Side-chain replacements in a minibinder against an EnvC family protein

The starting design is a helical minibinder of 79 residues that lies against its target mainly through its second helix. The target is a murein hydrolase activator of the EnvC family from an unclassified Frigoribacterium, and the sequence used may be a single domain of it. All structures and changes in binding described here come from prediction, and none from measurement.

Target sequence: MWAWPVASPHPVVRPFVGPPNPWSPGHRGIDVGTTEGSVVTAPDDGVVHFAGVVVDRPVLSIAHSGGVLSSFEPVVADVSKGDVVTRGQTVGVLVPGHCSDRPCLHVGARIDGEYVSPLLFLGGMEPSVLLPTRPR

Starting design: LEEQLKLYYSIFRDIKSRFERRAGSAGRLSSRESDIIEAFYAMLDEVDSAVRQGDRAGIARVLAAMKELLAEAERSLAQ

Here is the predicted structure of the unmutated complex.
């Protein structure tokens, strides 16, 4: 089970949309609304897998047990590749550039290199809350 | 755009597989090989953003970066 990587409130402002083909455009994570300069924390125990700038965005990823990898962008890491981190540990800070209308953090999840919704680990599927059982 | 992404993704999958075979069960990917793999995944995420925003220049920049990254990976596999 993952902890949310930013403090509450942390609304999901853009959902995971798995691409129709592995190469096709889509949304390979969720966008979590937050405040400017938010502290980013590790969602679970792990080892820092990547920390650096890709094209023009700082990217951080953490390897967890079971072939699970979490990723965060745009995040300037306070940790380095190979560092052991614990659940809830500060690992970096959010910088601007991902959502145009508000500060947001892109959170990704991969299992053995395959993208899945991070909500699988954050407990985001709430059938009784998200899917009302009664008609209007 | 779709055809170009399909080509680069295909090359990436081949490179990733070749890195993993070279490492074998006793070896691990080098730090740079691992970074190349993660950078490509992050470039896929960046294409997603650029497409959503209608950022044609951004799409072109990421595709160029993918091409350069894959060329570096090929050189690494050659030696």
């Amino acid at each position: 089970m993952w902890a949310w990587p930013v403090a509450s409130p942390h609304p999901v402002v853009r959902p995971f949309v798995g691409p129709p083909n592995p190469w096709s455009p889509g949304h390979r994570g969720i966008d979590v609304g937050t405040t400017e300069g938010s502290v980013v924390t590790a969602p679970d125990d792990g080892v820092v897998h990547f920390a650096g700038v890709v094209v023009d965005r700082p990217v951080l990823s953490i390897a967890h047990s079971g072939g699970v990898l979490s990723s965060f962008e745009p995040v300037v890491a306070d940790v380095s590749k190979g560092d052991v981190v614990t659940r809830g540990q500060t690992v970096g800070v959010l910088v601007p550039g991902h959502c145009s209308d508000r500060p947001c953090l892109h959170v990704g999840a991969r299992i053995d290199g395959e993208y899945v919704s991070p909500l699988l680990f954050l407990g985001g599927m709430e059938p009784s809350v998200l899917l009302p059982t009664r008609p209007r | 755009l779709e055809e170009q992404l399909k080509l680069y993704y295909s090359i990436f999958r081949d490179i990733k597989s070749r890195f993993e075979r070279r490492a074998g069960s006793a070896g691990r990917l080098s730090s740079r090989e691992s970074d190349i793999i993660e950078a490509f995944y992050a470039m896929l995420d960046e294409v997603d953003s650029a497409v959503r925003q209608g950022d044609r220049a951004g799409i072109a920049r990421v595709l160029a970066a993918m091409k350069e990254l894959l060329a570096e990976a090929e050189r690494s596999l050659a030696q």

On the binder's first helix, E2, L5, K6 and Y9 gather around the target loop containing W23. The second helix runs from target K81, past strand residues F50, V54 and V59, to the loop bearing R28. Binder D35, E38, E46 and D48 form salt bridges with target K81, R110, R57 and R28, respectively, while binder Y41 rests on target R110 and Y115. Each variant is compared with the parent sequence, meaning the best design up to that point.

The replacement E38D, on the second helix, ranks worse than the starting design. Like the glutamate, the aspartate hydrogen bonds to target H49, packs against H49 and F50, and pairs with R110. The contacts therefore do not explain the decline, although a side chain shorter by one methylene may make them with poorer geometry.

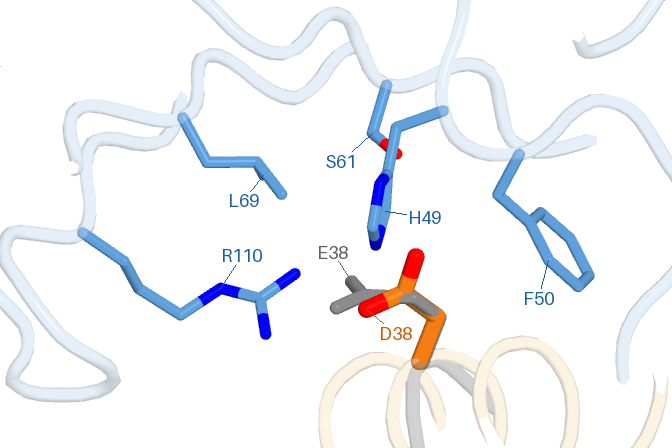
E38D beside target H49, F50, S61 and R110, with the old side chain in gray, the new one in orange and target residues in blue. Each close-up shows one of several predicted models, with close polar atoms joined by dashes; the text counts only contacts that most of the models share.

E38L+E46D ranks far worse. The calculation cannot place this binder with any confidence, so no new contacts can be described. Leucine cannot keep the salt bridge from position 38 to target R110, and aspartate shortens the side chain that reached target R57. Either change, or both, could be responsible.

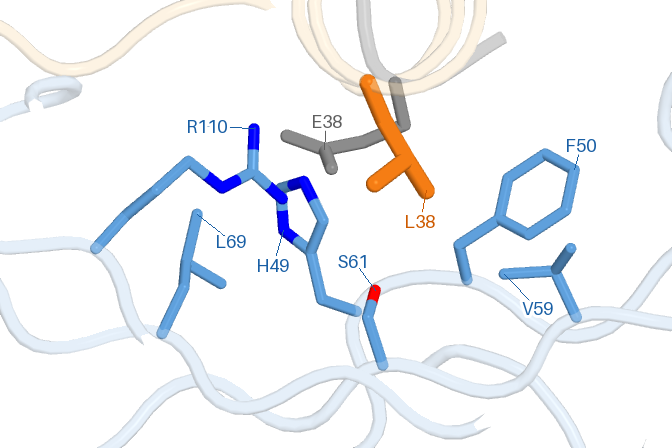
E38L and the surrounding target residues, including H49, F50 and R110.

A42F, in the middle of the second helix, is favored by the calculation. The alanine touched only target V54 and V59, whereas the phenylalanine keeps these and extends to F50, S61, S71 and E73. The ring appears to fill space over the target's strands that a methyl group leaves empty, burying nonpolar surface. Nearby, binder E38 now hydrogen bonds to target S61 in place of H49. This variant becomes the parent sequence.

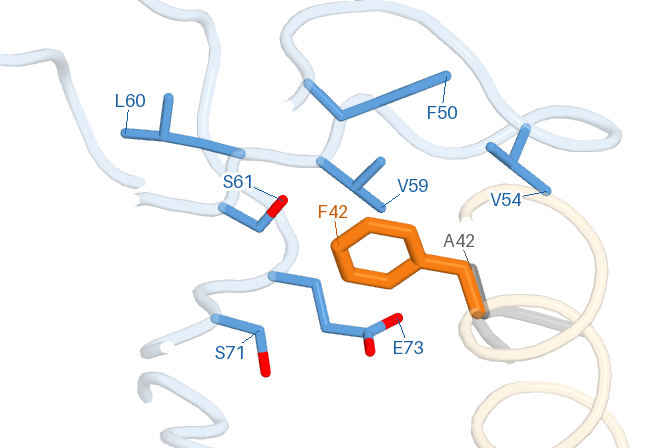
A42F among target F50, V54, V59, S61, S71 and E73.

With L5M+E38I, the design ranks worse. On the first helix, methionine keeps the leucine's contact with target W23 but loses P25. Isoleucine at 38 still lies against target H49, F50 and S61, yet it can form neither the hydrogen bond to S61 nor the salt bridge to R110. Losing these polar links is a plausible cost, though it cannot be separated from the effect of L5M.

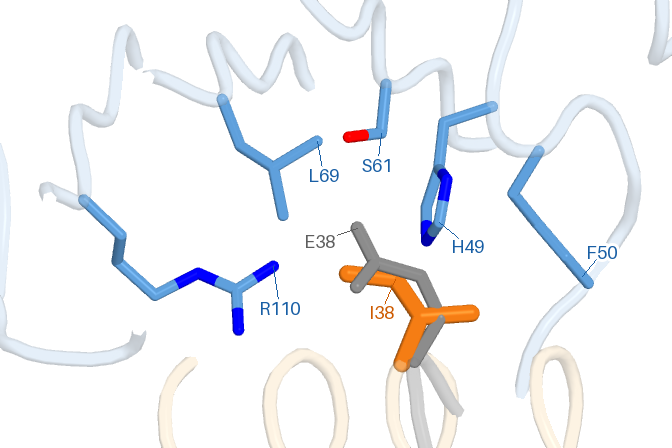
E38I with target H49, F50, S61 and R110.

E38Y on its own is strongly disfavored. The tyrosine lies against target H49 and L69, giving up the glutamate's interactions with F50, S61 and R110. Binder D35 also loses touch with target F50, and binder S31 loses its backbone hydrogen bond to target K81. A bulky neutral ring probably disturbs this stretch of helix as well as removing the charge that complements R110.

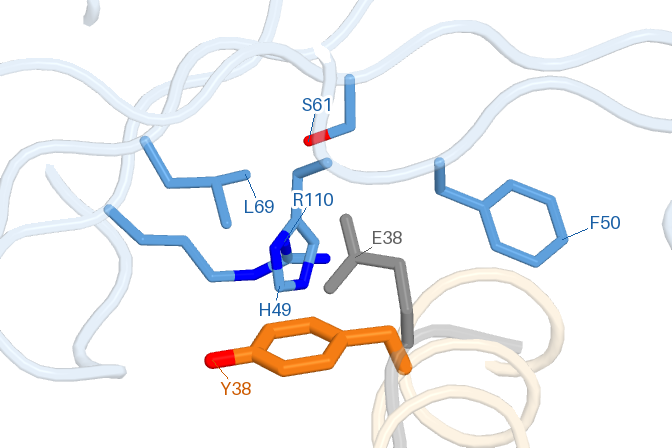
E38Y near target H49, F50, L69 and R110.

V51I, toward the end of the second helix, leaves the ranking essentially unchanged. Both side chains rest on target P25, and the extra carbon finds no new partner. The parent sequence keeps its valine.

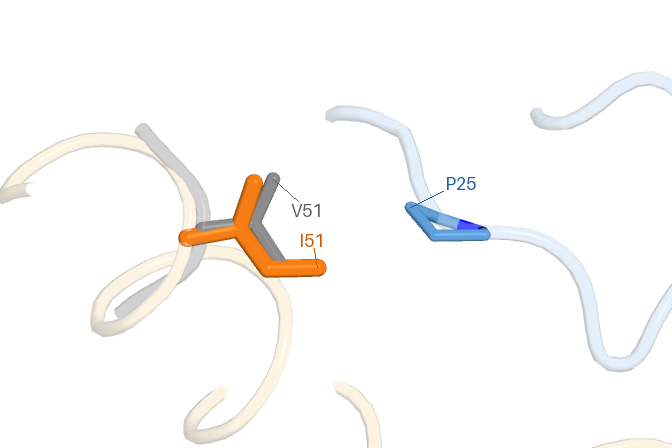
V51I next to target P25.

E38D, now made in the presence of F42, ranks far worse. The aspartate retains the salt bridge to target R110 and hydrogen bonds to H49, but it loses the packing on F50 and the hydrogen bond to S61. Binder F42 and D45 also lose their packing against target E73. Taken with the earlier aspartate variant, this suggests that position 38 needs the reach of glutamate as well as its charge.

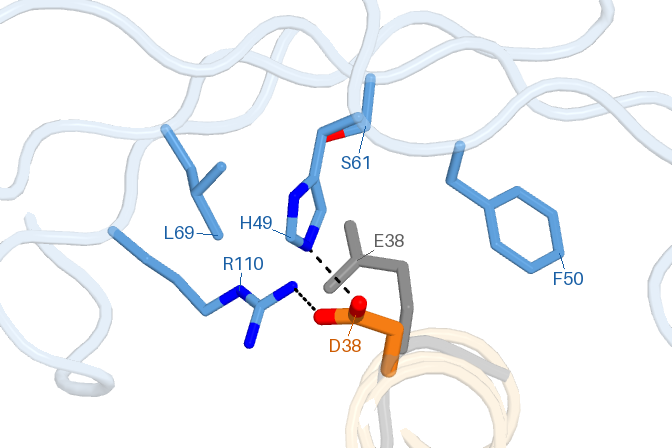
E38D shown with target H49, F50, S61 and R110.

The replacement D35Y, about a turn earlier on the same helix, is disfavored by the calculation. Tyrosine preserves the contact with target F50 but cannot form the salt bridge to K81, and binder S31 loses its hydrogen bonds to that lysine too. The acid seems to help hold this end of the helix, a role the aromatic ring does not take over.

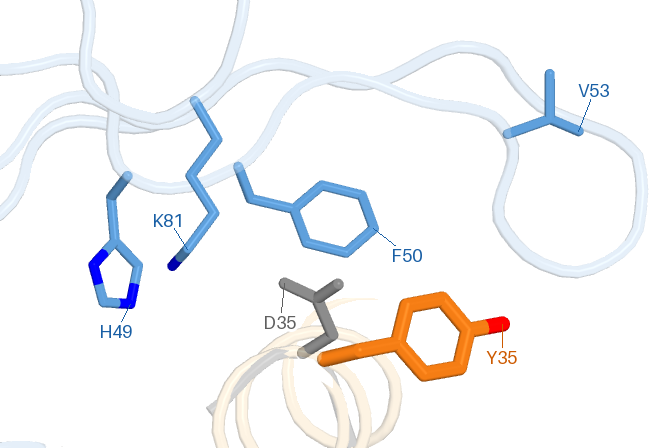
D35Y with target H49, F50 and K81.

E46Q ranks about level with the parent sequence and is not retained. In the parent sequence, the glutamate lies on target V54, V55 and R57, near the like charge of E73, and no longer makes its original salt bridge. Glutamine keeps this packing and adds a hydrogen bond to the backbone of V54. The negative charge thus looks dispensable, although removing it in this way brings no predicted gain.

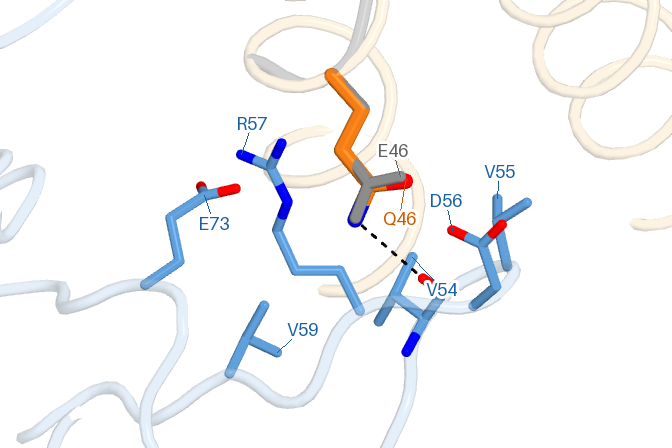
E46Q alongside target V54, V55, R57 and E73.

The pair D45E+E46L ranks better. Aspartate 45 lay against target E73, whereas the longer glutamate packs on target R28 and Y115 and hydrogen bonds to Y115, while remaining near the charge of E73. Leucine 46 keeps the contacts with target V54, V55 and R57, offering the valines a nonpolar neighbor. Added reach at 45 and hydrophobic burial at 46 are both reasonable explanations, and neither replacement is tested alone. Both join F42 in the new parent sequence.

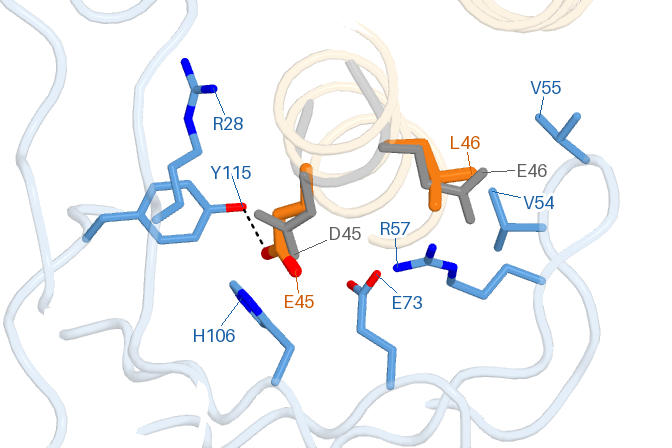
D45E+E46L with target R28, V54, V55, R57, E73 and Y115.

For E2L+F42Y, the ranking is worse. Leucine at position 2 lies on target S24 and P25, abandoning the glutamate's hydrogen bonds to W23 and S24 and its packing on W23. Tyrosine 42 keeps most of the phenylalanine's packing and hydrogen bonds to target S61 and R110, while binder E38 switches its hydrogen bond from S61 to H49. The hydroxyl may compete with E38, or the cost may lie in the first helix; the pair does not distinguish these possibilities.

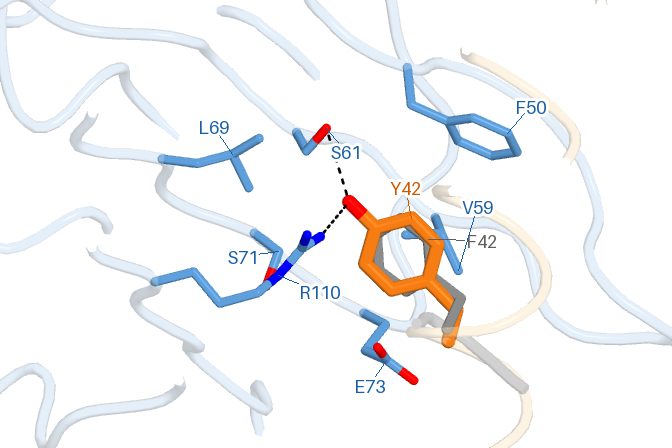
F42Y among target F50, V59, S61, S71 and R110.

S49N makes no clear difference to the ranking. The serine of the parent sequence hydrogen bonds to target R57, while asparagine instead touches and hydrogen bonds to target H98. One polar interaction seems to compensate for the other, and the serine stays.

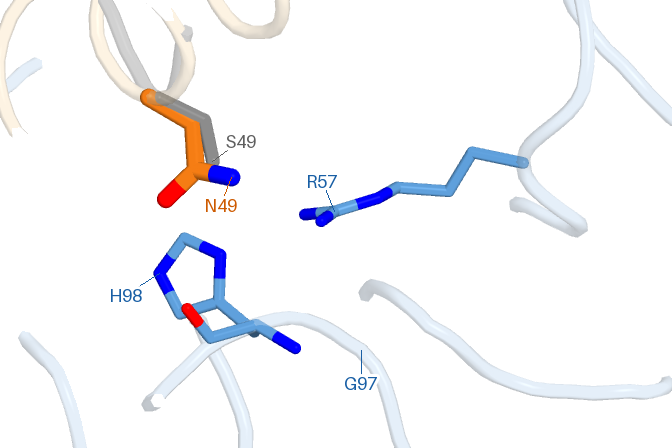
S49N near target R57, G97 and H98.

The calculation strongly disfavors F42Q+M43W. Glutamine 42 touches only target V54 and V59, as the original alanine did, and loses F50, S61 and S71. Tryptophan 43, despite its size, reaches only the target residues that methionine already covered, V54 and V55. Loss of the ring at 42 is a likely cause, given the result for A42F, but the bulk of the tryptophan may contribute.

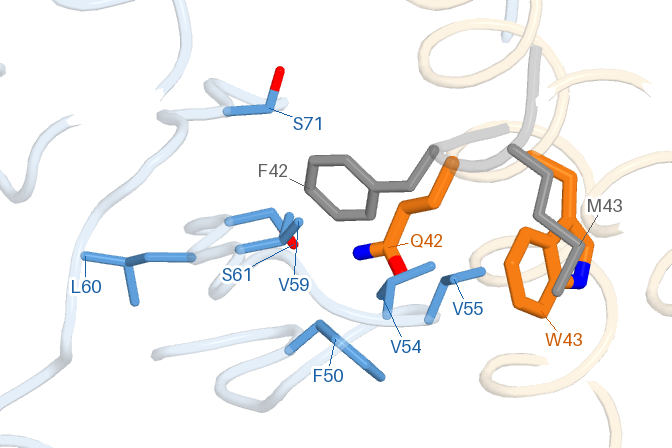
F42Q+M43W with target F50, V54, V55, V59, S61 and S71.

R52Y, at the far end of the second helix, is neither favored nor disfavored. Tyrosine keeps the packing on target R14 and removes a pairing of like charges, but it gives up the arginine's hydrogen bond to the backbone of target H98. These effects may cancel, or both may be minor. The parent sequence is unchanged.

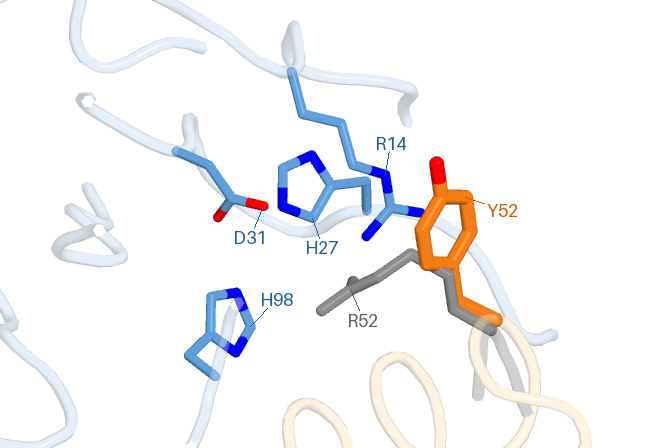
R52Y beside target R14 and H98.

With S31N, the ranking again stays about the same. Asparagine packs against target K81 without the serine's hydrogen bonds, while binder S34 gains a hydrogen bond to the lysine and binder D35 packs against it. The helix apparently has more than one way to engage K81, and the replacement is not carried forward.

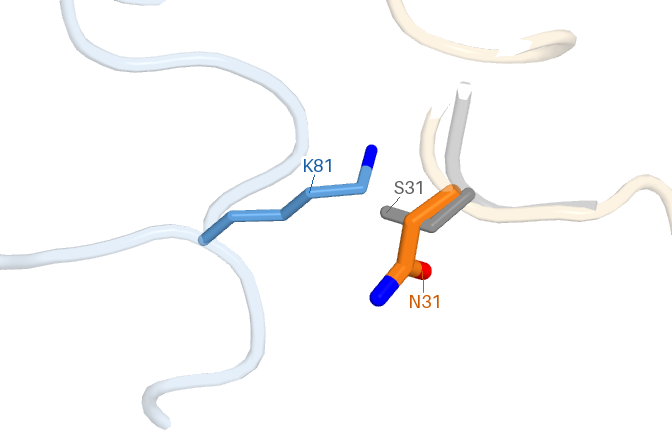
S31N next to target K81.

R52Y+Q53K ranks on a par with the parent sequence. Tyrosine 52 again rests on target R14 without bonding to H98. Lysine 53 keeps the glutamine's hydrogen bond to the backbone of target H98 and adds one to that of G97, but it brings a positive charge close to target R57. Since R52Y alone is also neutral, the lysine seems to offer no net benefit, and neither replacement is kept.

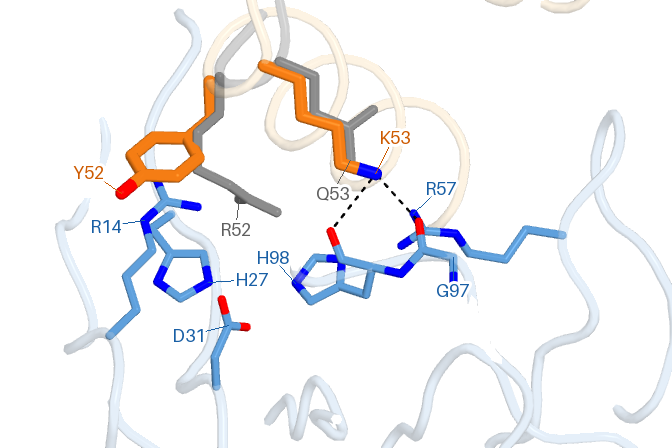
R52Y+Q53K with target R14, R57, G97 and H98.

The best design overall is therefore A42F+D45E+E46L. It ranks better than the starting design, and its interface is predicted with confidence.

Final design: LEEQLKLYYSIFRDIKSRFERRAGSAGRLSSRESDIIEAFYFMLELVDSAVRQGDRAGIARVLAAMKELLAEAERSLAQ

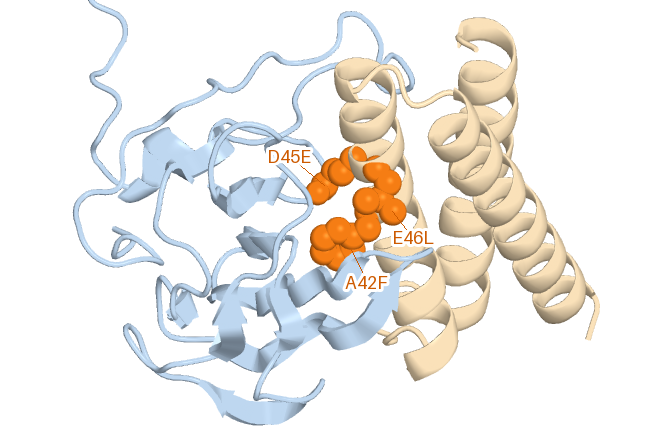
The whole final complex, with the target in pale blue, the binder in pale orange and the side chains that differ from the start as orange spheres.

For this target, the predictions favor a binder whose second helix combines a nonpolar center with well-placed acids. Position 42 is best served by phenylalanine, covering target F50, V54 and V59. Position 38 calls for glutamate, which reaches target R110 and S61, and position 35 for an acid facing target K81. Glutamate at 45, against target R28 and Y115, and leucine at 46, on target V54 and V55, are favored as a pair. Binder Y41 and D48, and the first-helix residues around target W23, also carry the modelled interface, although their individual contributions are untested.

The calculation argues against shortening the acid at 38 or putting an aromatic ring at 35 or 38. Variants with an aliphatic residue at 38, or with glutamine or tyrosine at 42, are also disfavored, though each carries a second replacement. Binder positions 31, 49 and 51 to 53 tolerate the changes tried, and exchanging contacts there brings no predicted gain in binding.